Researcher: The target is a protein-L-isoaspartate O-methyltransferase family protein from Candidatus Nanohaloarchaeota archaeon SVXNc.

Target sequence: MDSNRELVKYLERTGWLTTDRVKKAFLRTDRKAFVPAESRDIAYVDKPVYLSDGSTISAPHIVARITELAEIRPGLSVLEIGSGSGYQLKILSFLAGEVTGIEPVKDLVETSRRNLRDRENIEVVVGKAPGDVKEVYDRIIVSYGISVDDWDVLKEKLSEGGVMVGAVESNGEQRLRKYRNGKEEIFERVRFVRSR

Starting nanobody, numbered sequentially: QVQLQESGGGVVGPGGSLRLACAFSGRIEDNQRIAWFRQTPGEERDFVAAIRWNRNLKSYGDFVEGRFTITRDNAKNTVNLQMNFLKPEDTADYYCAAAGPHMSGNEYDYWGQGTQVTVSS

The predicted pose of the binder on its target:
């Protein structure tokens, strides 16, 4: 795939993008702008891309899957934990009211702020979840492999009726989970970078 | 307790502009979210725009992009909505609303009585 438009068509044809609203947010977010310069030739390959210090940008189909599962509506507050270079943050900014990214790697926070300067509804902070999550959010997206214990703590940071989506580590494997109102749905196996 | 009063509604032709104001009586908390919604009869309220008082974070509903601007005026204790390039489908009752500092985007405790905007074709 040689363009962001071709990547989005692929994601739609393969069933990862299922709503027009989310598709439009992906079209408006050029993935190449969020990969390191040395990796731009693989920006539109449906695989993770290395950033630095063990961090990656998730594969496009995983970003699409999580975004669709999160059920984001205008006016909502959204937190992304492990926000990296800001790729998913920019997608979320076209869908939500306000978007917050928490990222432990200071250099990635600085990079993401530069990548996101054209948006008025994004804030990125240096921090680690769950301890540095100070506010309540309507949507929480966890973009790294999280323990069951930390996942359970984050439920307390959801507003009433809020949705949380992330890769939860249990019994030596990671699966994508969606939490709402005491109910959990567990989906396919995934491989996210774990928090150190 | 906060009381909200909208003003600035009226009748305008397509492509025209209006400036709505939401005046507050009472204390506004630093982290309070202030929003504009609109509603046509028989429909649910649509999110128009929001601003967070302490951070100047601004957001807009999908249908608004590029045409409306939300601003805060500390001196007048108002939140304003500048509406440009108005279309007939922008005809609605416009409400301002206020949420507490920890409330979600779906929870607004304080509402104004609304101001009518009519864009005649």
């Amino acid at each position: 795939m040689d363009s962001n438009r071709e990547l989005v068509k692929y994601l739609e044809r393969t069933g990862w993008l299922t709503t027009d609203r989310v598709k439009k947010a992906f079209l408006r977010t050029d993935r190449k702008a969020f990969v390191p310069a040395e990796s731009r030739d693989i920006a539109y390959v449906d695989k993770p891309v290395y950033l630095s210090d063990g961090s990656t940008i998730s594969a496009p189909h995983i970003v699409a899957r999580i975004t669709e599962l999160a059920e984001i509506r205008p006016g909502l507050s959204v937190l992304e934990i492990g926000s990296g270079s800001g790729y998913q943050l920019k997608i979320l900014s076209f869908l939500a009211g306000e978007v917050t990214g928490i990222e432990p790697v200071k250099d990635l926070v600085e990079t993401s702020r530069r990548n996101l300067r054209d948006r008025e509804n994004i804030e990125v902070v240096v921090g680690k979840a769950p301890g540095d999550v100070k506010e309540v959010y309507d949507r929480i997206i966890v973009s790294y492999g999280i323990s069951v214990d930390d996942w359970d703590v984050l439920k307390e940071k959801l507003s009433e009726g809020g949705v949380m989506v992330g890769a939860v580590e249990s019994n030596g494997e990671q699966r994508l989970r969606k939490y709402r109102n005491g109910k959990e749905e567990i989906f396919e196996r995934v491989r996210f970078v774990r928090s150190r | 307790q906060v009381q909200l009063q909208e003003s600035g509604g009226g009748v305008v032709g397509p492509g025209g502009s209006l400036r709505l104001a939401c005046a507050f009586s009472g204390r506004i908390e630093d982290n309070q979210r202030i929003a504009w919604f609109r509603q046509t009869p028989g429909e649910e309220r649509d999110f128009v725009a929001a601003i967070r008082w302490n951070r100047n974070l601004k957001s807009y509903g999908d249908f608004v992009e590029g045409r409306f601007t939300i601003t805060r005026d500390n001196a007048k204790n108002t939140v304003n909505l500048q509406m440009n390039f108005l279309k007939p489908e922008d005809t609605a009752d416009y409400y301002c609303a206020a949420a507490g500092p920890h409330m979600s985007g779906n929870e607004y405790d304080y509402w104004g009585q609304g101001t009518q905007v009519t864009v005649s074709s």

All structures and outcomes here are computed predictions, not assay measurements.

What do R55->Y, K58->L and S104->G do? In CDR2, R55 forms a salt bridge with target E123, and K58 a backbone hydrogen bond with target E120. In CDR3, S104 hydrogen-bonds to target D138.

Modeller: The design ranks lower than the start, which remains the reference. It has no reliable pose. Removing positive charges beside glutamates may hurt, but the changes cannot be separated.

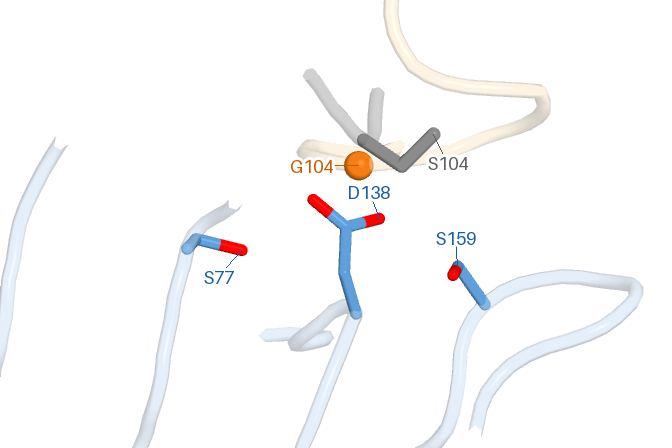
S104->G near target S77, D138 and S159, with the old side chain gray, the new orange and target residues blue. In every panel, a dashed line is a polar contact in that particular model; the discussion ignores those that don't recur across predictions.

Researcher: And G100->D with N106->L, in CDR3? G100 has no steady contact, while N106 rests against target L76.

Modeller: Predicted binding is reduced, so neither is kept. Leucine beside leucine sounds compatible, but the placement is too uncertain to explain the result.

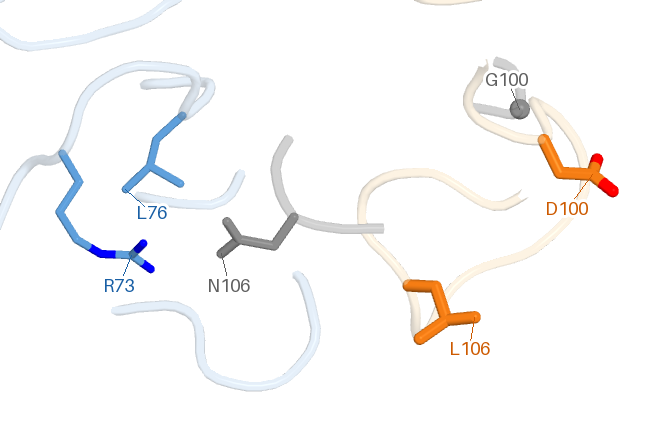
N106->L and G100->D, overlaid on the reference pose, with target R73 and L76.

Researcher: What about R33->I and S59->E? R33, in CDR1, pairs with target E98. S59, in CDR2, touches target G97 and hydrogen-bonds to its backbone.

Modeller: The modelled interface deteriorates, and the reference stays. No clear pose emerges. Isoleucine cannot form a salt bridge, and glutamate may fit poorly against the target's backbone.

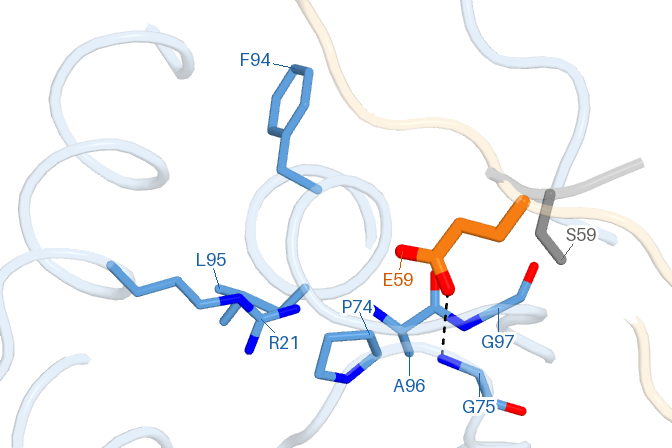
S59->E near target P74, G75 and G97.

Researcher: Next is R55->I with E107->R. R55 bridges to target E123, and CDR3's E107 lies near target E160.

Modeller: This ranks higher and becomes the reference. I55 only grazes E123, and R107 has no steady contact. Relief of repulsion from E160 plausibly outweighs the lost salt bridge.

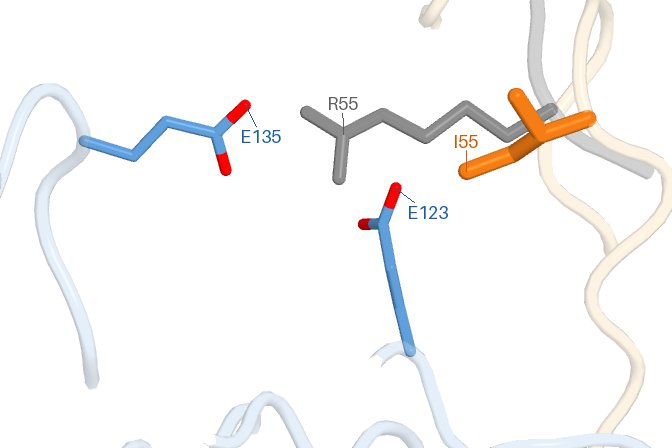
R55->I with target E123 and E135.

Researcher: How do R33->E and S59->A fare? R33 now lies against target E98, and S59 still hydrogen-bonds to target G97.

Modeller: Predicted binding is greatly reduced, and both are dropped. The pose is unresolved, but E33 would probably repel E98, and alanine lacks serine's hydroxyl.

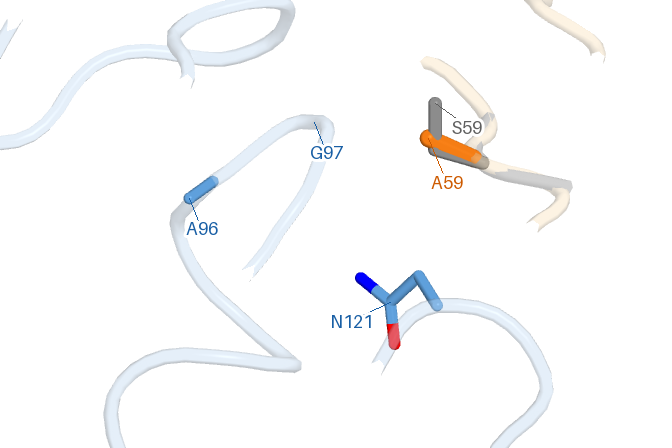
S59->A, overlaid on the reference pose, with target A96, G97 and N121.

Researcher: What of Q32->Y in CDR1 and W53->L in CDR2? Neither residue touches the target consistently.

Modeller: The modelled interface improves, giving a new reference. The new residues make no steady contact either. Binder L57 gains packing against target E98, while S59 loses its hydrogen bond to target G97. The benefit may be indirect, through loop shape.

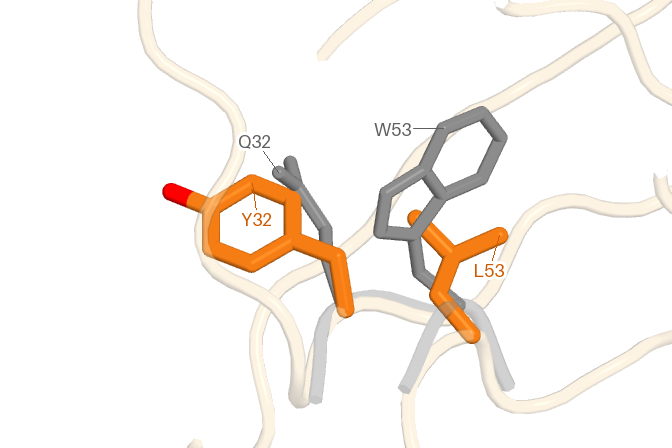
Q32->Y and W53->L, with no target residue close enough to draw.

Researcher: Then N56->H and G105->Y? In CDR2, N56 brushes target E120. In CDR3, G105's backbone hydrogen-bonds to target D138.

Modeller: It ranks far lower, so the reference holds. H56 still only brushes E120. Y105 keeps the backbone bond and packs against target P74, G75 and L76. Binder S59 regains its bond and H102 meets target V136, but R52 loses packing against target E98. These contacts do not explain so large a drop.

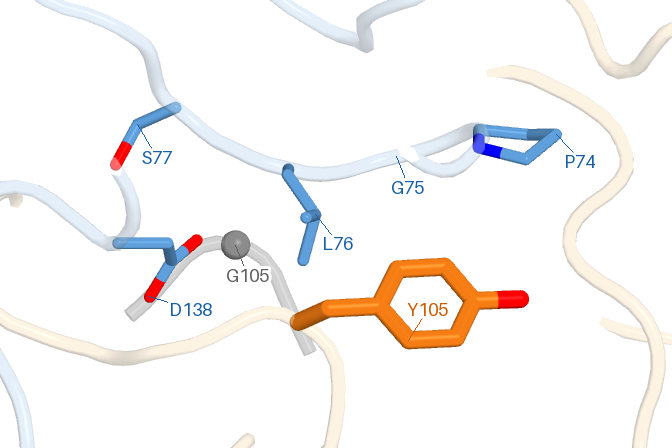
G105->Y with target P74, G75, L76, S77 and D138.

Researcher: Consider L57->V and G105->P. CDR2's L57 nestles against target E98, N121 and I122, and G105 has its bond to target D138.

Modeller: The modelled interface deteriorates sharply, and neither carries forward. There is no dependable pose. Valine may be too short, and proline restricts the backbone and lacks an amide hydrogen.

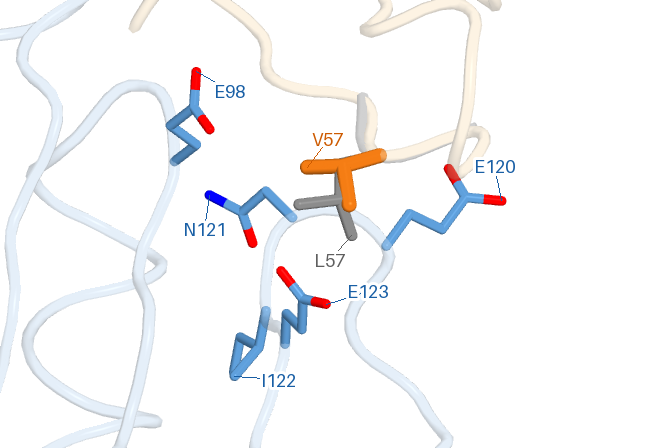
L57->V with target E98, N121 and I122.

Researcher: And G105->E with R107->A? G105 bonds to target D138, and in this reference R107 forms a salt bridge with target E160.

Modeller: Predicted binding is much reduced, leaving the reference in place. Without a trustworthy pose, I can only infer that adding an acid and removing a base suits this acidic patch poorly.

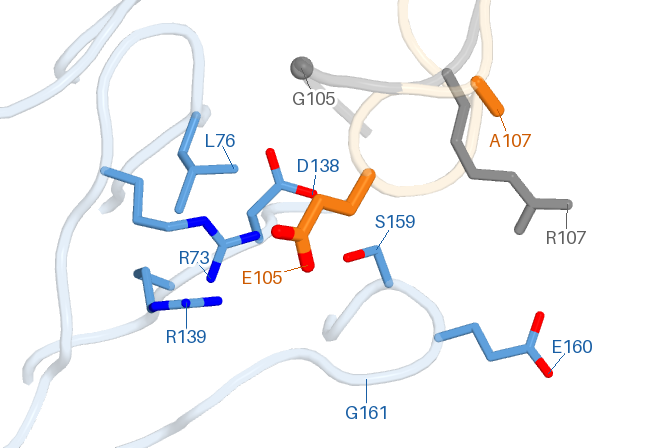
G105->E and R107->A, overlaid on the reference pose, with target D138, S159 and E160.

Researcher: What about L57->F and G105->D? L57 contacts target E98, N121 and I122, and G105 target D138.

Modeller: This design ranks far lower and is set aside. It finds no convincing placement. Phenylalanine may crowd the site, and aspartate may repel D138.

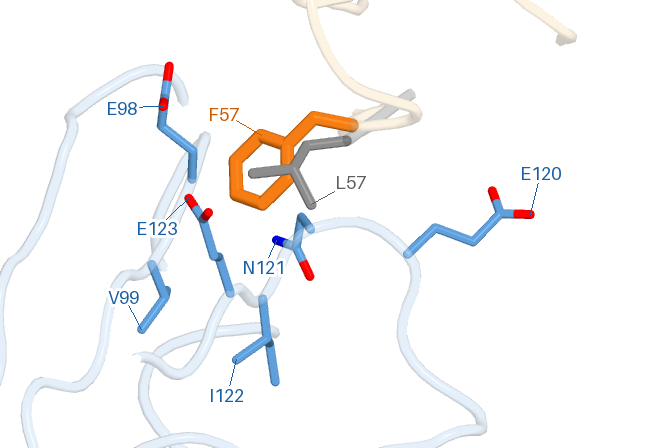
L57->F with target E98, N121, I122 and E123.

Researcher: Now I55->R and P101->I? I55 just reaches target E123, and CDR3's P101 just reaches target E135.

Modeller: Predicted binding is improved, and this becomes the reference. R55 packs against E123 and restores the salt bridge, while I101 remains marginal. The charge pair is the likelier cause, though it is not isolated.

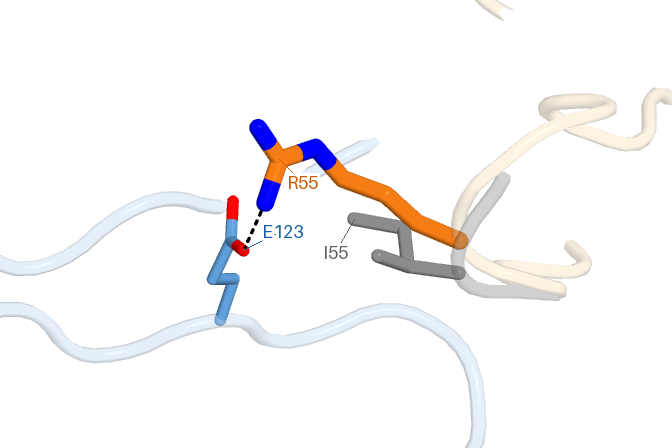
I55->R with target E123.

Researcher: How about R55->Y with L57->S? R55 pairs with target E123, and L57 currently leans on target N121.

Modeller: The modelled interface deteriorates badly, so we keep the reference. The pose is uncertain. Tyrosine gives up the charge and serine most of the packing surface, and either could matter.

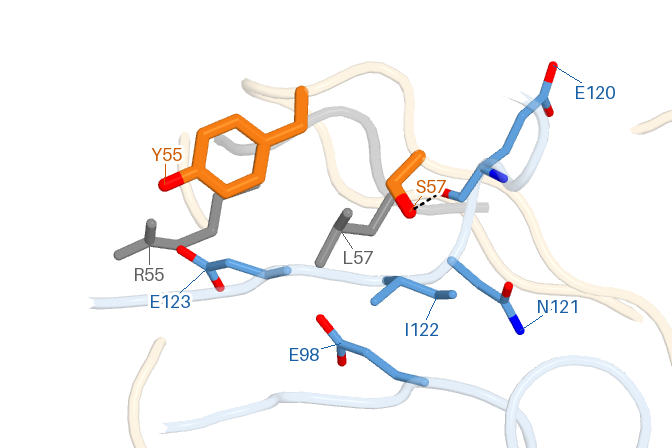
L57->S and R55->Y with target E98, N121 and E123.

Researcher: What do K58->R, G100->D and I101->P do? K58 lies against target E120 with a backbone hydrogen bond, G100 has no steady contact, and I101 skims target E135.

Modeller: The design ranks higher and takes over as the reference. R58 keeps those contacts and adds a salt bridge with E120. P101 packs against E135 and makes a backbone hydrogen bond with target V136, while D100 has no steady partner. Binder L57 reaches target E123, but S104 and G105 lose their bonds to target D138. Arginine's reach and a resettled CDR3 may both help. G100->D also appeared in a lower-ranked design, so its own effect is unclear.

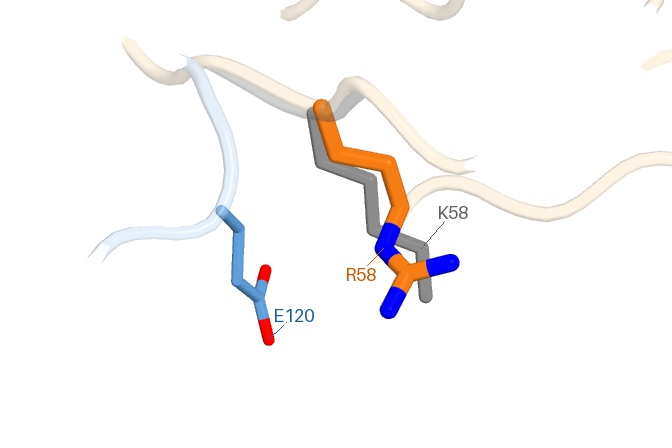
K58->R with target E120.

Researcher: And R52->Y with R58->H? CDR2's R52 forms salt bridges with target E98 and E135, and R58 with target E120.

Modeller: Predicted binding is steeply reduced, and the reference stands. No pose is well defined. Tyrosine and a mostly neutral histidine probably cannot replace those charge pairs.

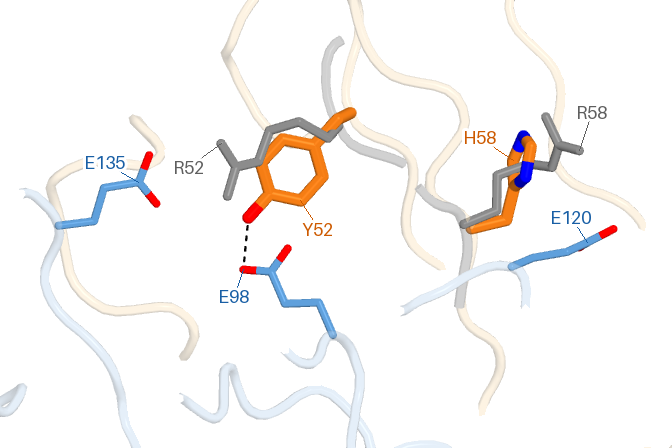
R52->Y and R58->H with target E98, E120 and E135.

Researcher: What about R58->N and P101->K? R58 engages target E120 through side chain and backbone, and P101 contacts target E135 and V136.

Modeller: It ranks far lower, and neither is adopted. N58 retains only the backbone bond. K101 keeps proline's contacts, forms a salt bridge with target E98, and adds hydrogen bonds to target S77 and V136. Binder S59 again bonds to target G97. Losing arginine's grip on E120, or proline's rigidity, may outweigh these gains.

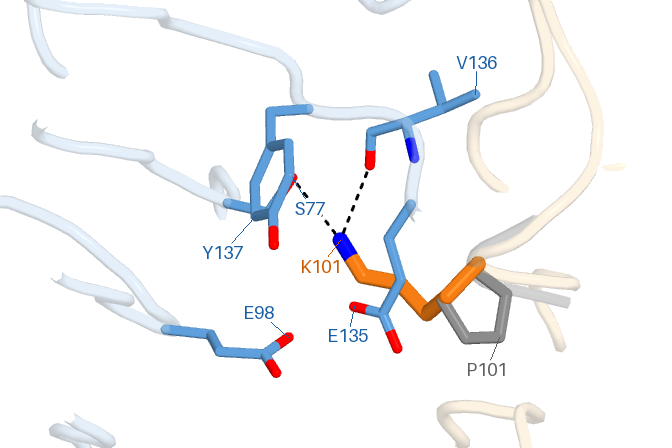
P101->K with target S77, E98, E135, V136 and Y137.

Researcher: Which design is best overall?

Modeller: The current reference, with Q32->Y, W53->L, K58->R, G100->D and E107->R. It ranks far higher than the start, and its predicted interface is confident.

Final sequence: QVQLQESGGGVVGPGGSLRLACAFSGRIEDNYRIAWFRQTPGEERDFVAAIRLNRNLRSYGDFVEGRFTITRDNAKNTVNLQMNFLKPEDTADYYCAAADPHMSGNRYDYWGQGTQVTVSS

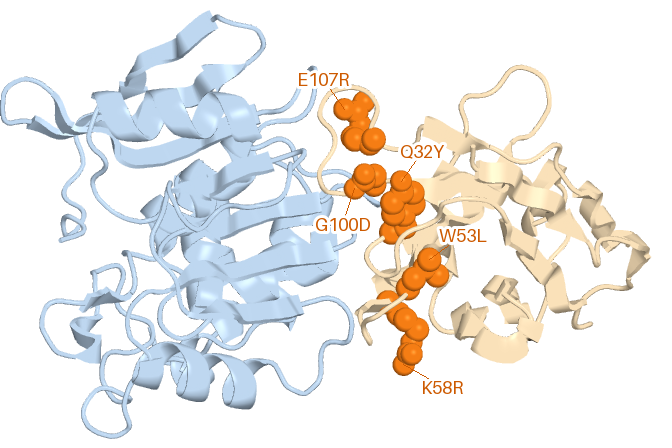
The final complex, with the target pale blue, the binder pale orange and side chains differing from the start as orange spheres.

Researcher: What does this target want from a binder?

Modeller: The predictions favor arginines facing its glutamates: binder R33 and R52 at E98, R52 also at E135, R55 at E123 and R58 at E120. Between these, they favor a medium-sized hydrophobic residue, L57, against target E98 and N121 to E123. Binder P101 and H102 pack against target E135, with P101's backbone bonding to V136, and the small S59 fits against target G97. From the framework, F47 covers target P74 and G75, and D62 pairs with target R21.

They disfavor acids at binder positions 33 and 107, and neutral replacements for R52 and R58. Replacing L57 or G105 also looks unwise, even though G105 ends without a steady contact. Because changes always came in groups, each single-position preference remains an inference.